Side-chain replacements in a minibinder against a flavin reductase like domain

The target is Flavin reductase like domain-containing protein, with this sequence: MDLINFRNVLSKFATGVTVVSTIDTNNNPIGMTVNSFSSVSLDPPLVLWSIGIKQPSYDIFMNAKGYSVNILSKDQKDVCNLFSSPIEDKFKKVKYKLSENGFPIIKNSLAWFDCVKWKYYPGGDHQILVAEVKSFFANKYDPLIFWNGSLV

The starting binder has this sequence: GKKAEKEAYKLYMMLKDMLEEAKKSGELDLEKFKEEFEELFDILKEVVKDYDADDDYEELKEEFDEEGVNSEEDVEKFLEKIQNLFLLIFMQ

Predicted structure:
Amino acid sequence: MDLINFRNVLSKFATGVTVVSTIDTNNNPIGMTVNSFSSVSLDPPLVLWSIGIKQPSYDIFMNAKGYSVNILSKDQKDVCNLFSSPIEDKFKKVKYKLSENGFPIIKNSLAWFDCVKWKYYPGGDHQILVAEVKSFFANKYDPLIFWNGSLV
Amino acid sequence: GKKAEKEAYKLYMMLKDMLEEAKKSGELDLEKFKEEFEELFDILKEVVKDYDADDDYEELKEEFDEEGVNSEEDVEKFLEKIQNLFLLIFMQ
Repeated sequence: MDLINFRNVLSKFATGVTVVSTIDTNNNPIGMTVNSFSSVSLDPPLVLWSIGIKQPSYDIFMNAKGYSVNILSKDQKDVCNLFSSPIEDKFKKVKYKLSENGFPIIKNSLAWFDCVKWKYYPGGDHQILVAEVKSFFANKYDPLIFWNGSLV
Repeated sequence: GKKAEKEAYKLYMMLKDMLEEAKKSGELDLEKFKEEFEELFDILKEVVKDYDADDDYEELKEEFDEEGVNSEEDVEKFLEKIQNLFLLIFMQ
């Protein structure tokens, strides 16, 4: 299979951008930028995203009790880039609060979900992380959009 | 590995800082930018192996080798393309 062409075709589907975040076993906040977020169900309220097995934070997310989803606004390109980098201590560089379940909520995000683990599924070179939404919020900002390999 | 990832990102950030300084001074040292980009591409070659992004790297490197860095616009273009490579690598 021609992987460059496959990724190119996939990139024709415009997406929002999220930072998915959680807490490690030492109570340190961690997060990563992804565009694999999707809704799953209204009853129960379920969402998903997928994480590559090779990602540095893979083991932390697999062992966490849940995660938060931070949908990024158009003005948060710097947040997107920070959480798609190897920089240490990323949560020292952004303003955030903790959700009721103890997960980071990034300030000024377009929207967020506070989620607990539901079921995780293999998906080839990724794991699919389905979670139940316990609370959520939305602001009135414009979304950050990823299309054709770039932030729009 | 993780060491190479951090080295690549540090050099990328240094190149961004160099561009901002060049914009302030009005003095653009294209040969220095070319040298630093070449070093960054050498490091990135090792980084992309861990993320199945070798072909994406090769396409970008070929473009760099063919076009070179001849203007501020070229510097900005290749910095943006390298940021997009980081997105590809770390947004998976």

Every structure and binding outcome here is computed, and none has been measured.

Problem: What would you expect K6M to do to the strength of binding, if anything?

Solution: Probably nothing, by the prediction. Lys6, on the binder's first helix, forms a salt bridge with the target's Glu88. Methionine gives that up and rests against the target's Pro86, perhaps an even trade. The parent sequence, meaning the best design so far, stays as it is.

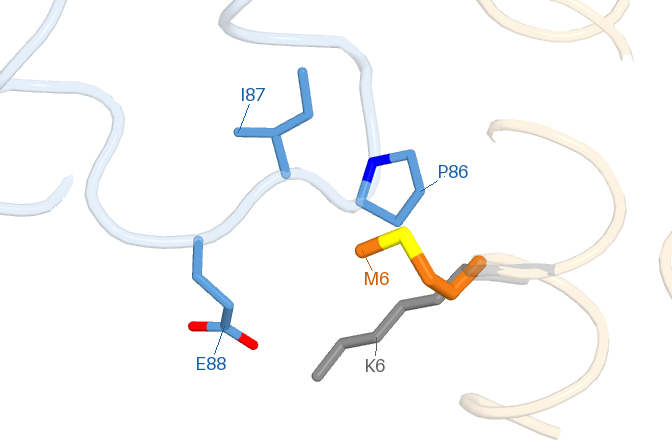
K6M near the target's Pro86 and Glu88, with the old side chain gray, the new one orange and target residues blue. These views use one predicted model apiece and draw its polar contacts as dashes; some don't hold up in repeat predictions, and the text doesn't count them.

Problem: Does F86A reduce binding to the target?

Solution: Yes, predicted binding falls, and we keep Phe86. This residue on the binder's fourth helix only grazes the target's Ser84. With alanine there, binder Leu87 gains contacts, but Phe90 leaves the target's Ser85 and Pro86, and Ile89 loses its backbone hydrogen bond to the target's Gln55. The ring may hold its neighbours in position.

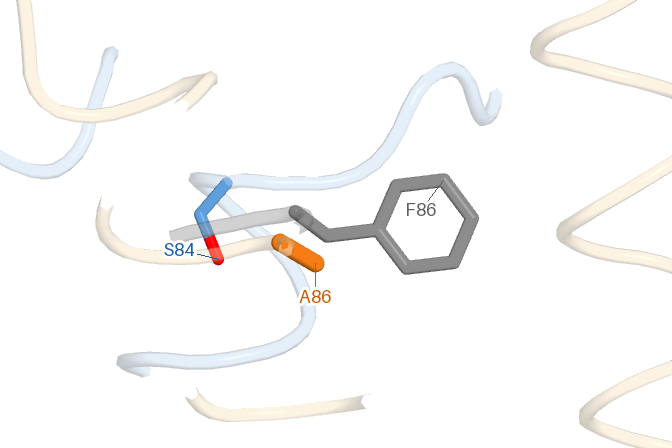
F86A beside the target's Ser84.

Problem: Is binding gained or reduced with K2R/F90Y?

Solution: Gained, in the prediction, and this mutant becomes the parent sequence. On the first helix, Arg2 settles against the target's Pro56, which lysine hardly reached. On the fourth, Tyr90 covers the target's Ser84, Ser85 and Pro86 as phenylalanine did, adding a hydroxyl that may suit this partly polar loop. Either replacement could be responsible.

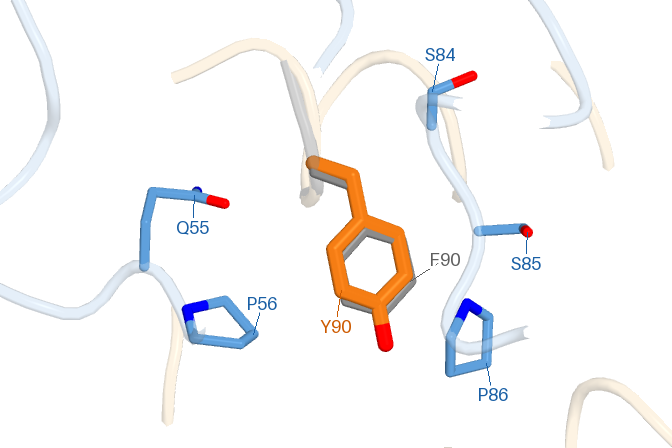
F90Y with the target's Ser84, Ser85 and Pro86.

Problem: What would you expect if L87F were applied to the binder?

Solution: Expect stronger binding, and the replacement is carried forward. Leu87, on the fourth helix, only skims the target's Cys80, Asn81, Ser84, Phe146 and Leu151, whereas phenylalanine presses against them all. The larger ring seems to fill a largely nonpolar pocket, outweighing the loss of binder Gln83's packing against target Asn81 and binder Asn84's hydrogen bond to target Ser150.

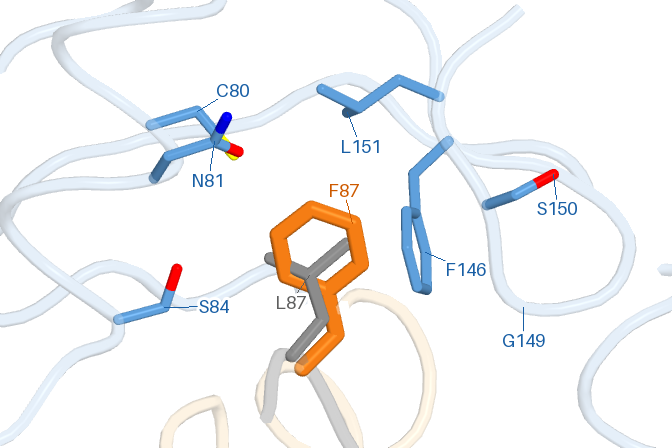
L87F among the target's Cys80, Asn81, Ser84, Phe146 and Leu151.

Problem: Would the R2S/D50Q/N84D mutant hurt the binder's grip?

Solution: No, modelled binding holds steady, and the parent sequence stands. Binder Ser2 lets go of the target's Pro56, and Gln50, on the second helix, loses a faint touch on the target's Lys54. Meanwhile binder Asp84 adds a hydrogen bond to the target's Ser150. These changes may cancel, or each may matter little.

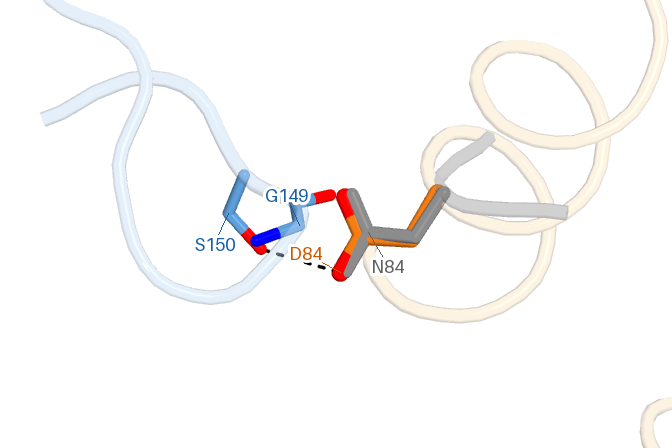
N84D beside the target's Gly149 and Ser150.

Problem: What, if anything, would you expect D52Q to do to binding?

Solution: The prediction barely moves, so Asp52 stays. This binder loop residue exchanges a salt bridge with the target's Lys54 for a backbone hydrogen bond to the target's Arg7. That charge pair appears replaceable.

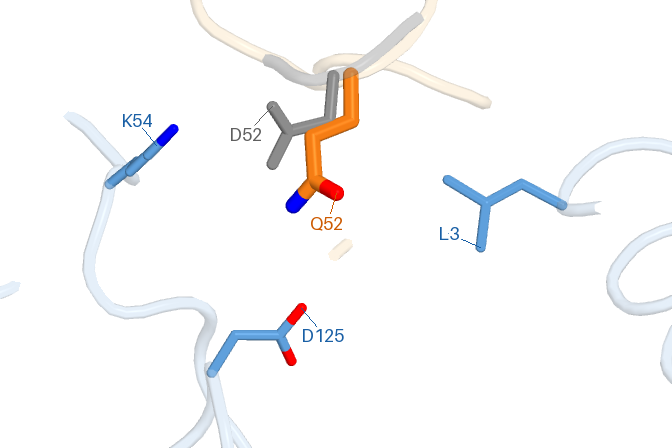
D52Q with the target's Leu3, Lys54 and Asp125.

Problem: Does M91Y reduce binding to the target?

Solution: Yes, predicted binding drops sharply, and we keep Met91. In the binder's tail, methionine lies against the target's Thr33, Val34, Asn35 and Phe146. Tyrosine retains these and reaches the target's Val17, but binder Gln92 loses its backbone pairing with target Gly52, and Phe87 leaves target Asn81. Although new contacts form elsewhere, the rigid ring probably displaces a tail that flexible methionine lets settle.

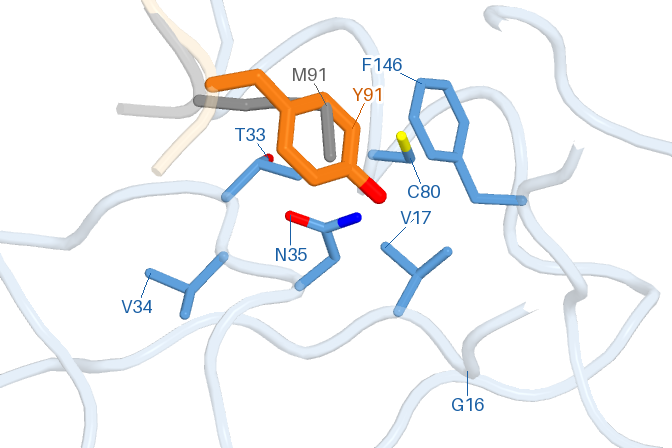
M91Y among the target's Val17, Thr33, Val34, Asn35 and Phe146.

Problem: Is binding gained or reduced with G1S/N84Q/Q92N?

Solution: A gain is predicted, and all three replacements enter the parent sequence. At the binder's tip, Asn92 keeps the backbone pairing with the target's Gly52 and also hydrogen bonds to its Thr33, Asn35, Ser36 and His126. The shorter amide seems well matched to this polar site.

On the fourth helix, Gln84 meets the target's Gly149, and both Gln84 and Glu80 hydrogen bond to its Ser150, though Phe87 slips off its Asn81. Binder Ser1, like glycine, makes no lasting contact. The Asn92 network is an attractive explanation, but this mutant does not isolate it.

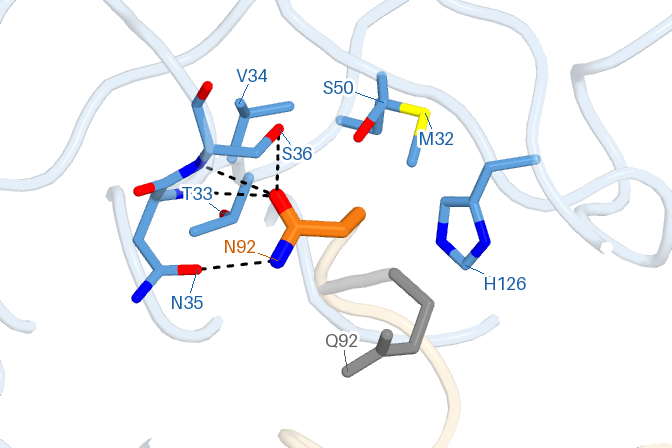
Q92N with the target's Thr33, Asn35, Ser36 and His126.

Problem: What would you expect if the binder carried K6Q?

Solution: Expect roughly unchanged binding, with Lys6 retained. Glutamine turns the salt bridge with the target's Glu88 into a hydrogen bond, and binder Arg2 picks up the target's Pro86. A positive charge at position 6 seems optional.

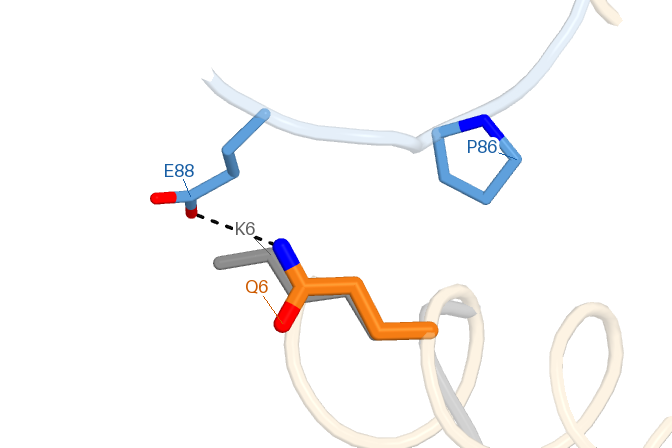
K6Q near the target's Pro86 and Glu88.

Problem: Would E59Q loosen the binder's hold on the target?

Solution: No, computed binding stays about level, and we keep Glu59. On the third helix, glutamate and glutamine alike merely brush the target's Ile4, so removing the charge has little to disturb.

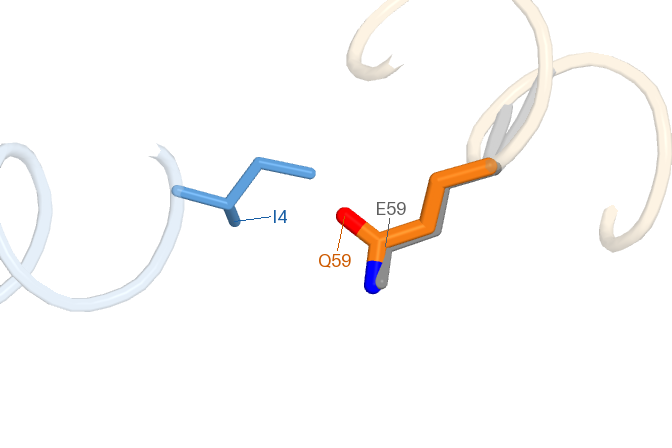
E59Q near the target's Ile4.

Problem: What would you expect D55M to do to the strength of binding?

Solution: Probably nothing, the prediction says, and Asp55 remains. Both side chains lean from the third helix onto the target's Ile4. Methionine looks the more natural partner for isoleucine, yet it finds no additional target residue to touch.

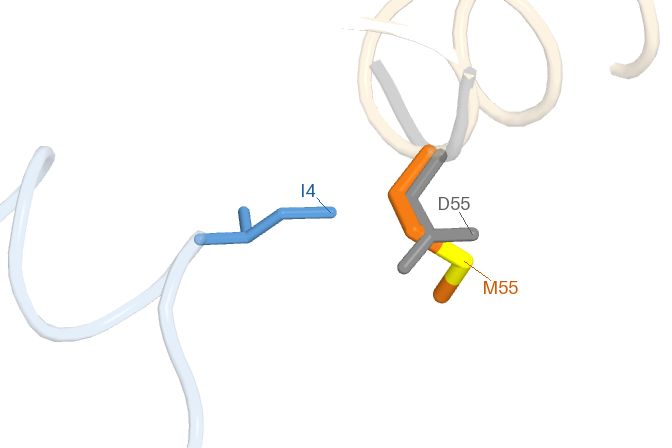
D55M beside the target's Ile4.

Problem: Does L88W/Y90K/M91F reduce binding?

Solution: Yes, the predicted loss is large, and the mutant is set aside. Binder Trp88 lies against the target's Arg7 as leucine did. Lys90 abandons the target's Ser84, Ser85 and Pro86 for a backbone hydrogen bond to its Gln55. Phe91 loses the target's Val34, and neighbouring Asn92 sheds hydrogen bonds to the backbone of target Thr33 and Asn35. Removing a flat ring at 90 and crowding the tail at 91 are both plausible causes, but we cannot separate the three replacements.

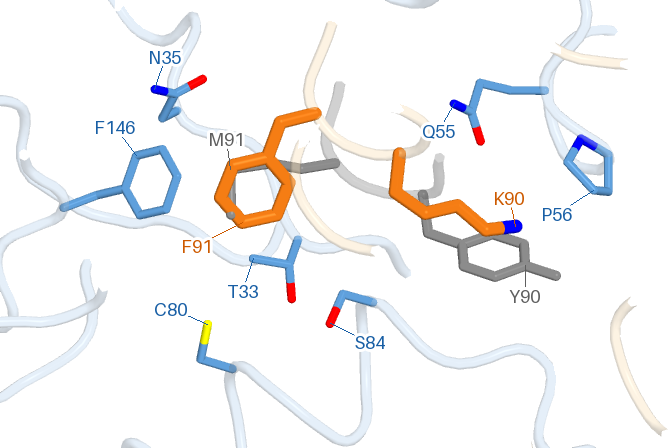
M91F and Y90K with the target's Thr33, Asn35, Gln55, Ser84 and Phe146.

Problem: Is binding gained or reduced with D50E/N92Y?

Solution: Reduced, according to the prediction, so the parent sequence stands. Binder position 50 keeps its charge and its glancing contact with the target's Lys54. Tyr92, however, trades asparagine's whole hydrogen bond network for packing against the target's His126. That is the likelier cause, since a bulky ring cannot reproduce the bonding geometry of a small amide.

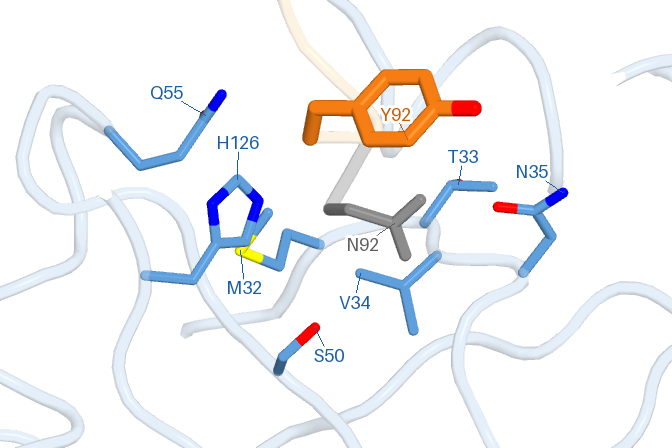
N92Y with the target's Thr33, Asn35 and His126.

Problem: What would you expect if Y51D/F87A were applied to the binder?

Solution: Expect much weaker binding, and neither replacement is kept. Ala87 cannot reach the target's Cys80, Ser84, Phe146 or Leu151, and Asp51, on the second helix, loses tyrosine's light touch on the target's Lys54 and Pro56. Binder Leu88, Ile89 and Met91 also lose contacts, while Asp52 comes near the like charge of the target's Asp125. The emptied pocket probably costs a good deal, though Y51D may contribute.

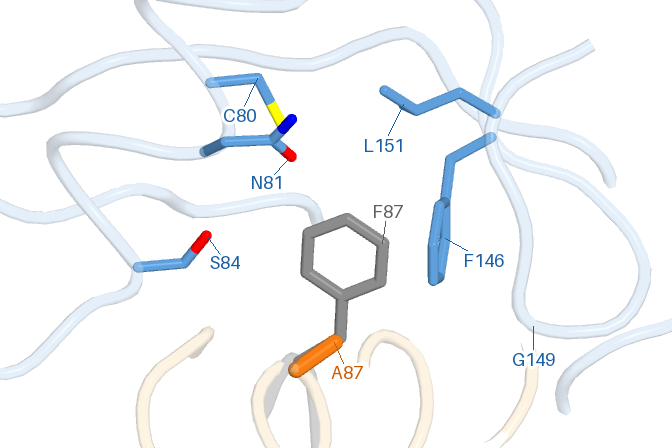
F87A among the target's Cys80, Ser84, Phe146 and Leu151.

Problem: Would the E5L/F87L mutant hurt the binder's grip?

Solution: Yes, modelled binding weakens greatly, and we stay with the parent sequence. In the pocket, Leu87 holds on to the target's Leu151 alone. On the first helix, Leu5 scarcely meets the target's Pro86, where glutamate sat snugly. Hydrogen bonds elsewhere also rearrange. The earlier L87F result suggests that losing the ring matters, but E5L may add to the damage.

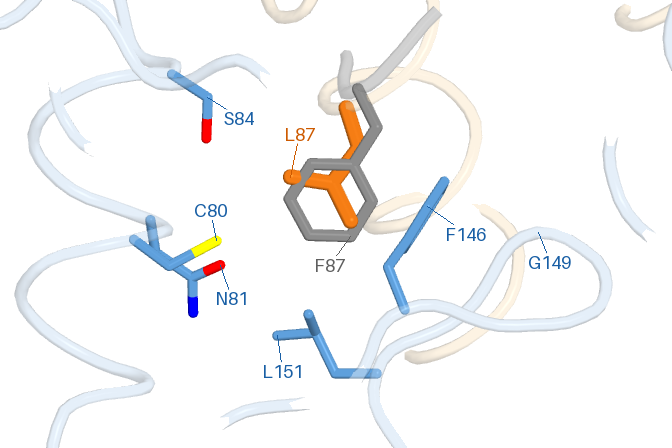
F87L among the target's Cys80, Ser84, Phe146 and Leu151.

Problem: What would D55S do to binding, if anything?

Solution: Next to nothing is predicted, and Asp55 again remains. Serine still touches the target's Ile4. Acidic, nonpolar and small polar side chains have now fared alike here, which suggests a permissive position.

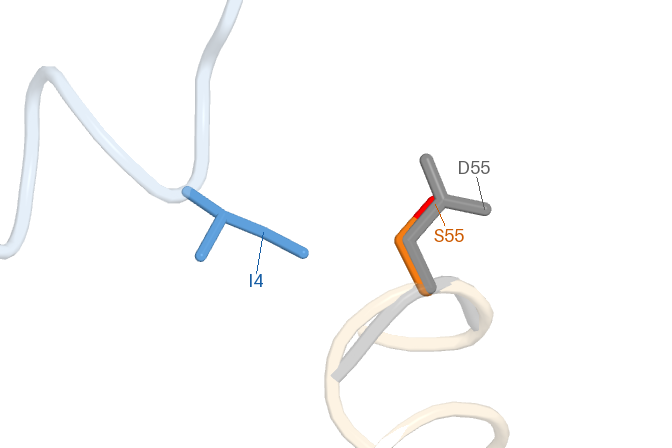
D55S beside the target's Ile4.

Problem: Does K6V/D52G reduce binding to the target?

Solution: No, predicted binding holds, and the parent sequence is unchanged. The salt bridges to the target's Glu88 and Lys54 both disappear, leaving binder Val6 and Gly52 with only marginal contacts. Binder Arg2 gains a hydrogen bond to the backbone of the target's Pro86, which may compensate, but the earlier single replacements also suggest that neither bridge is essential.

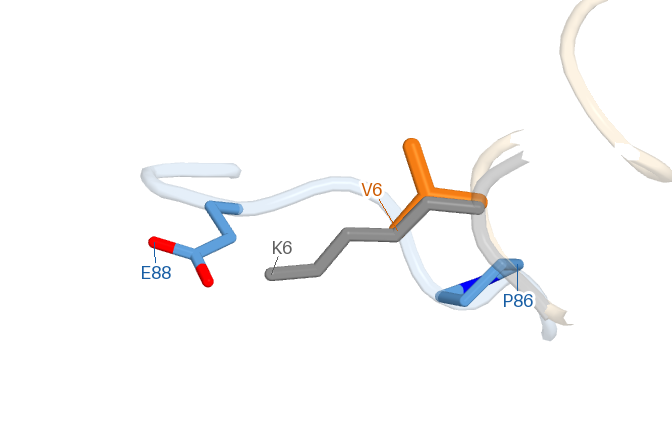
K6V near the target's Pro86 and Glu88.

The best design overall carries G1S/K2R/N84Q/L87F/F90Y/Q92N. It is predicted to bind far better than the starting binder, with a confidently modelled interface, and its sequence is: SRKAEKEAYKLYMMLKDMLEEAKKSGELDLEKFKEEFEELFDILKEVVKDYDADDDYEELKEEFDEEGVNSEEDVEKFLEKIQQLFFLIYMN

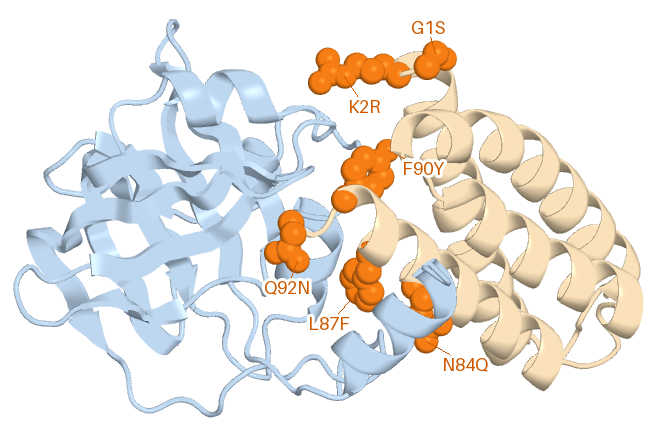
The final complex, with the target pale blue, the binder pale orange and the side chains that differ from the start as orange spheres.

So what does this target want from a binder? The predictions favor an interface carried by the end of the fourth helix and the tail beyond it. The clearest preferences are for phenylalanine at binder position 87, filling the pocket at the target's Cys80, Phe146 and Leu151, and flexible methionine at 91, against the target's Thr33 to Asn35. Binder Phe86 is also worth keeping, apparently as a support for its neighbours.

On the evidence of combined replacements, the predictions also favor an aromatic ring at 90 over the target's Ser84 to Pro86, a small amide at 92 to hydrogen bond with the target's Asn35 and Ser36, and perhaps glutamine at 84 beside the target's Ser150. Binder positions 6, 52, 55 and 59 tolerate every replacement tried, with no clear predicted gain. The changes to avoid are shrinking the rings at 86 or 87, putting a ring at 91 and, less certainly, putting a ring at 92 or lysine at 90.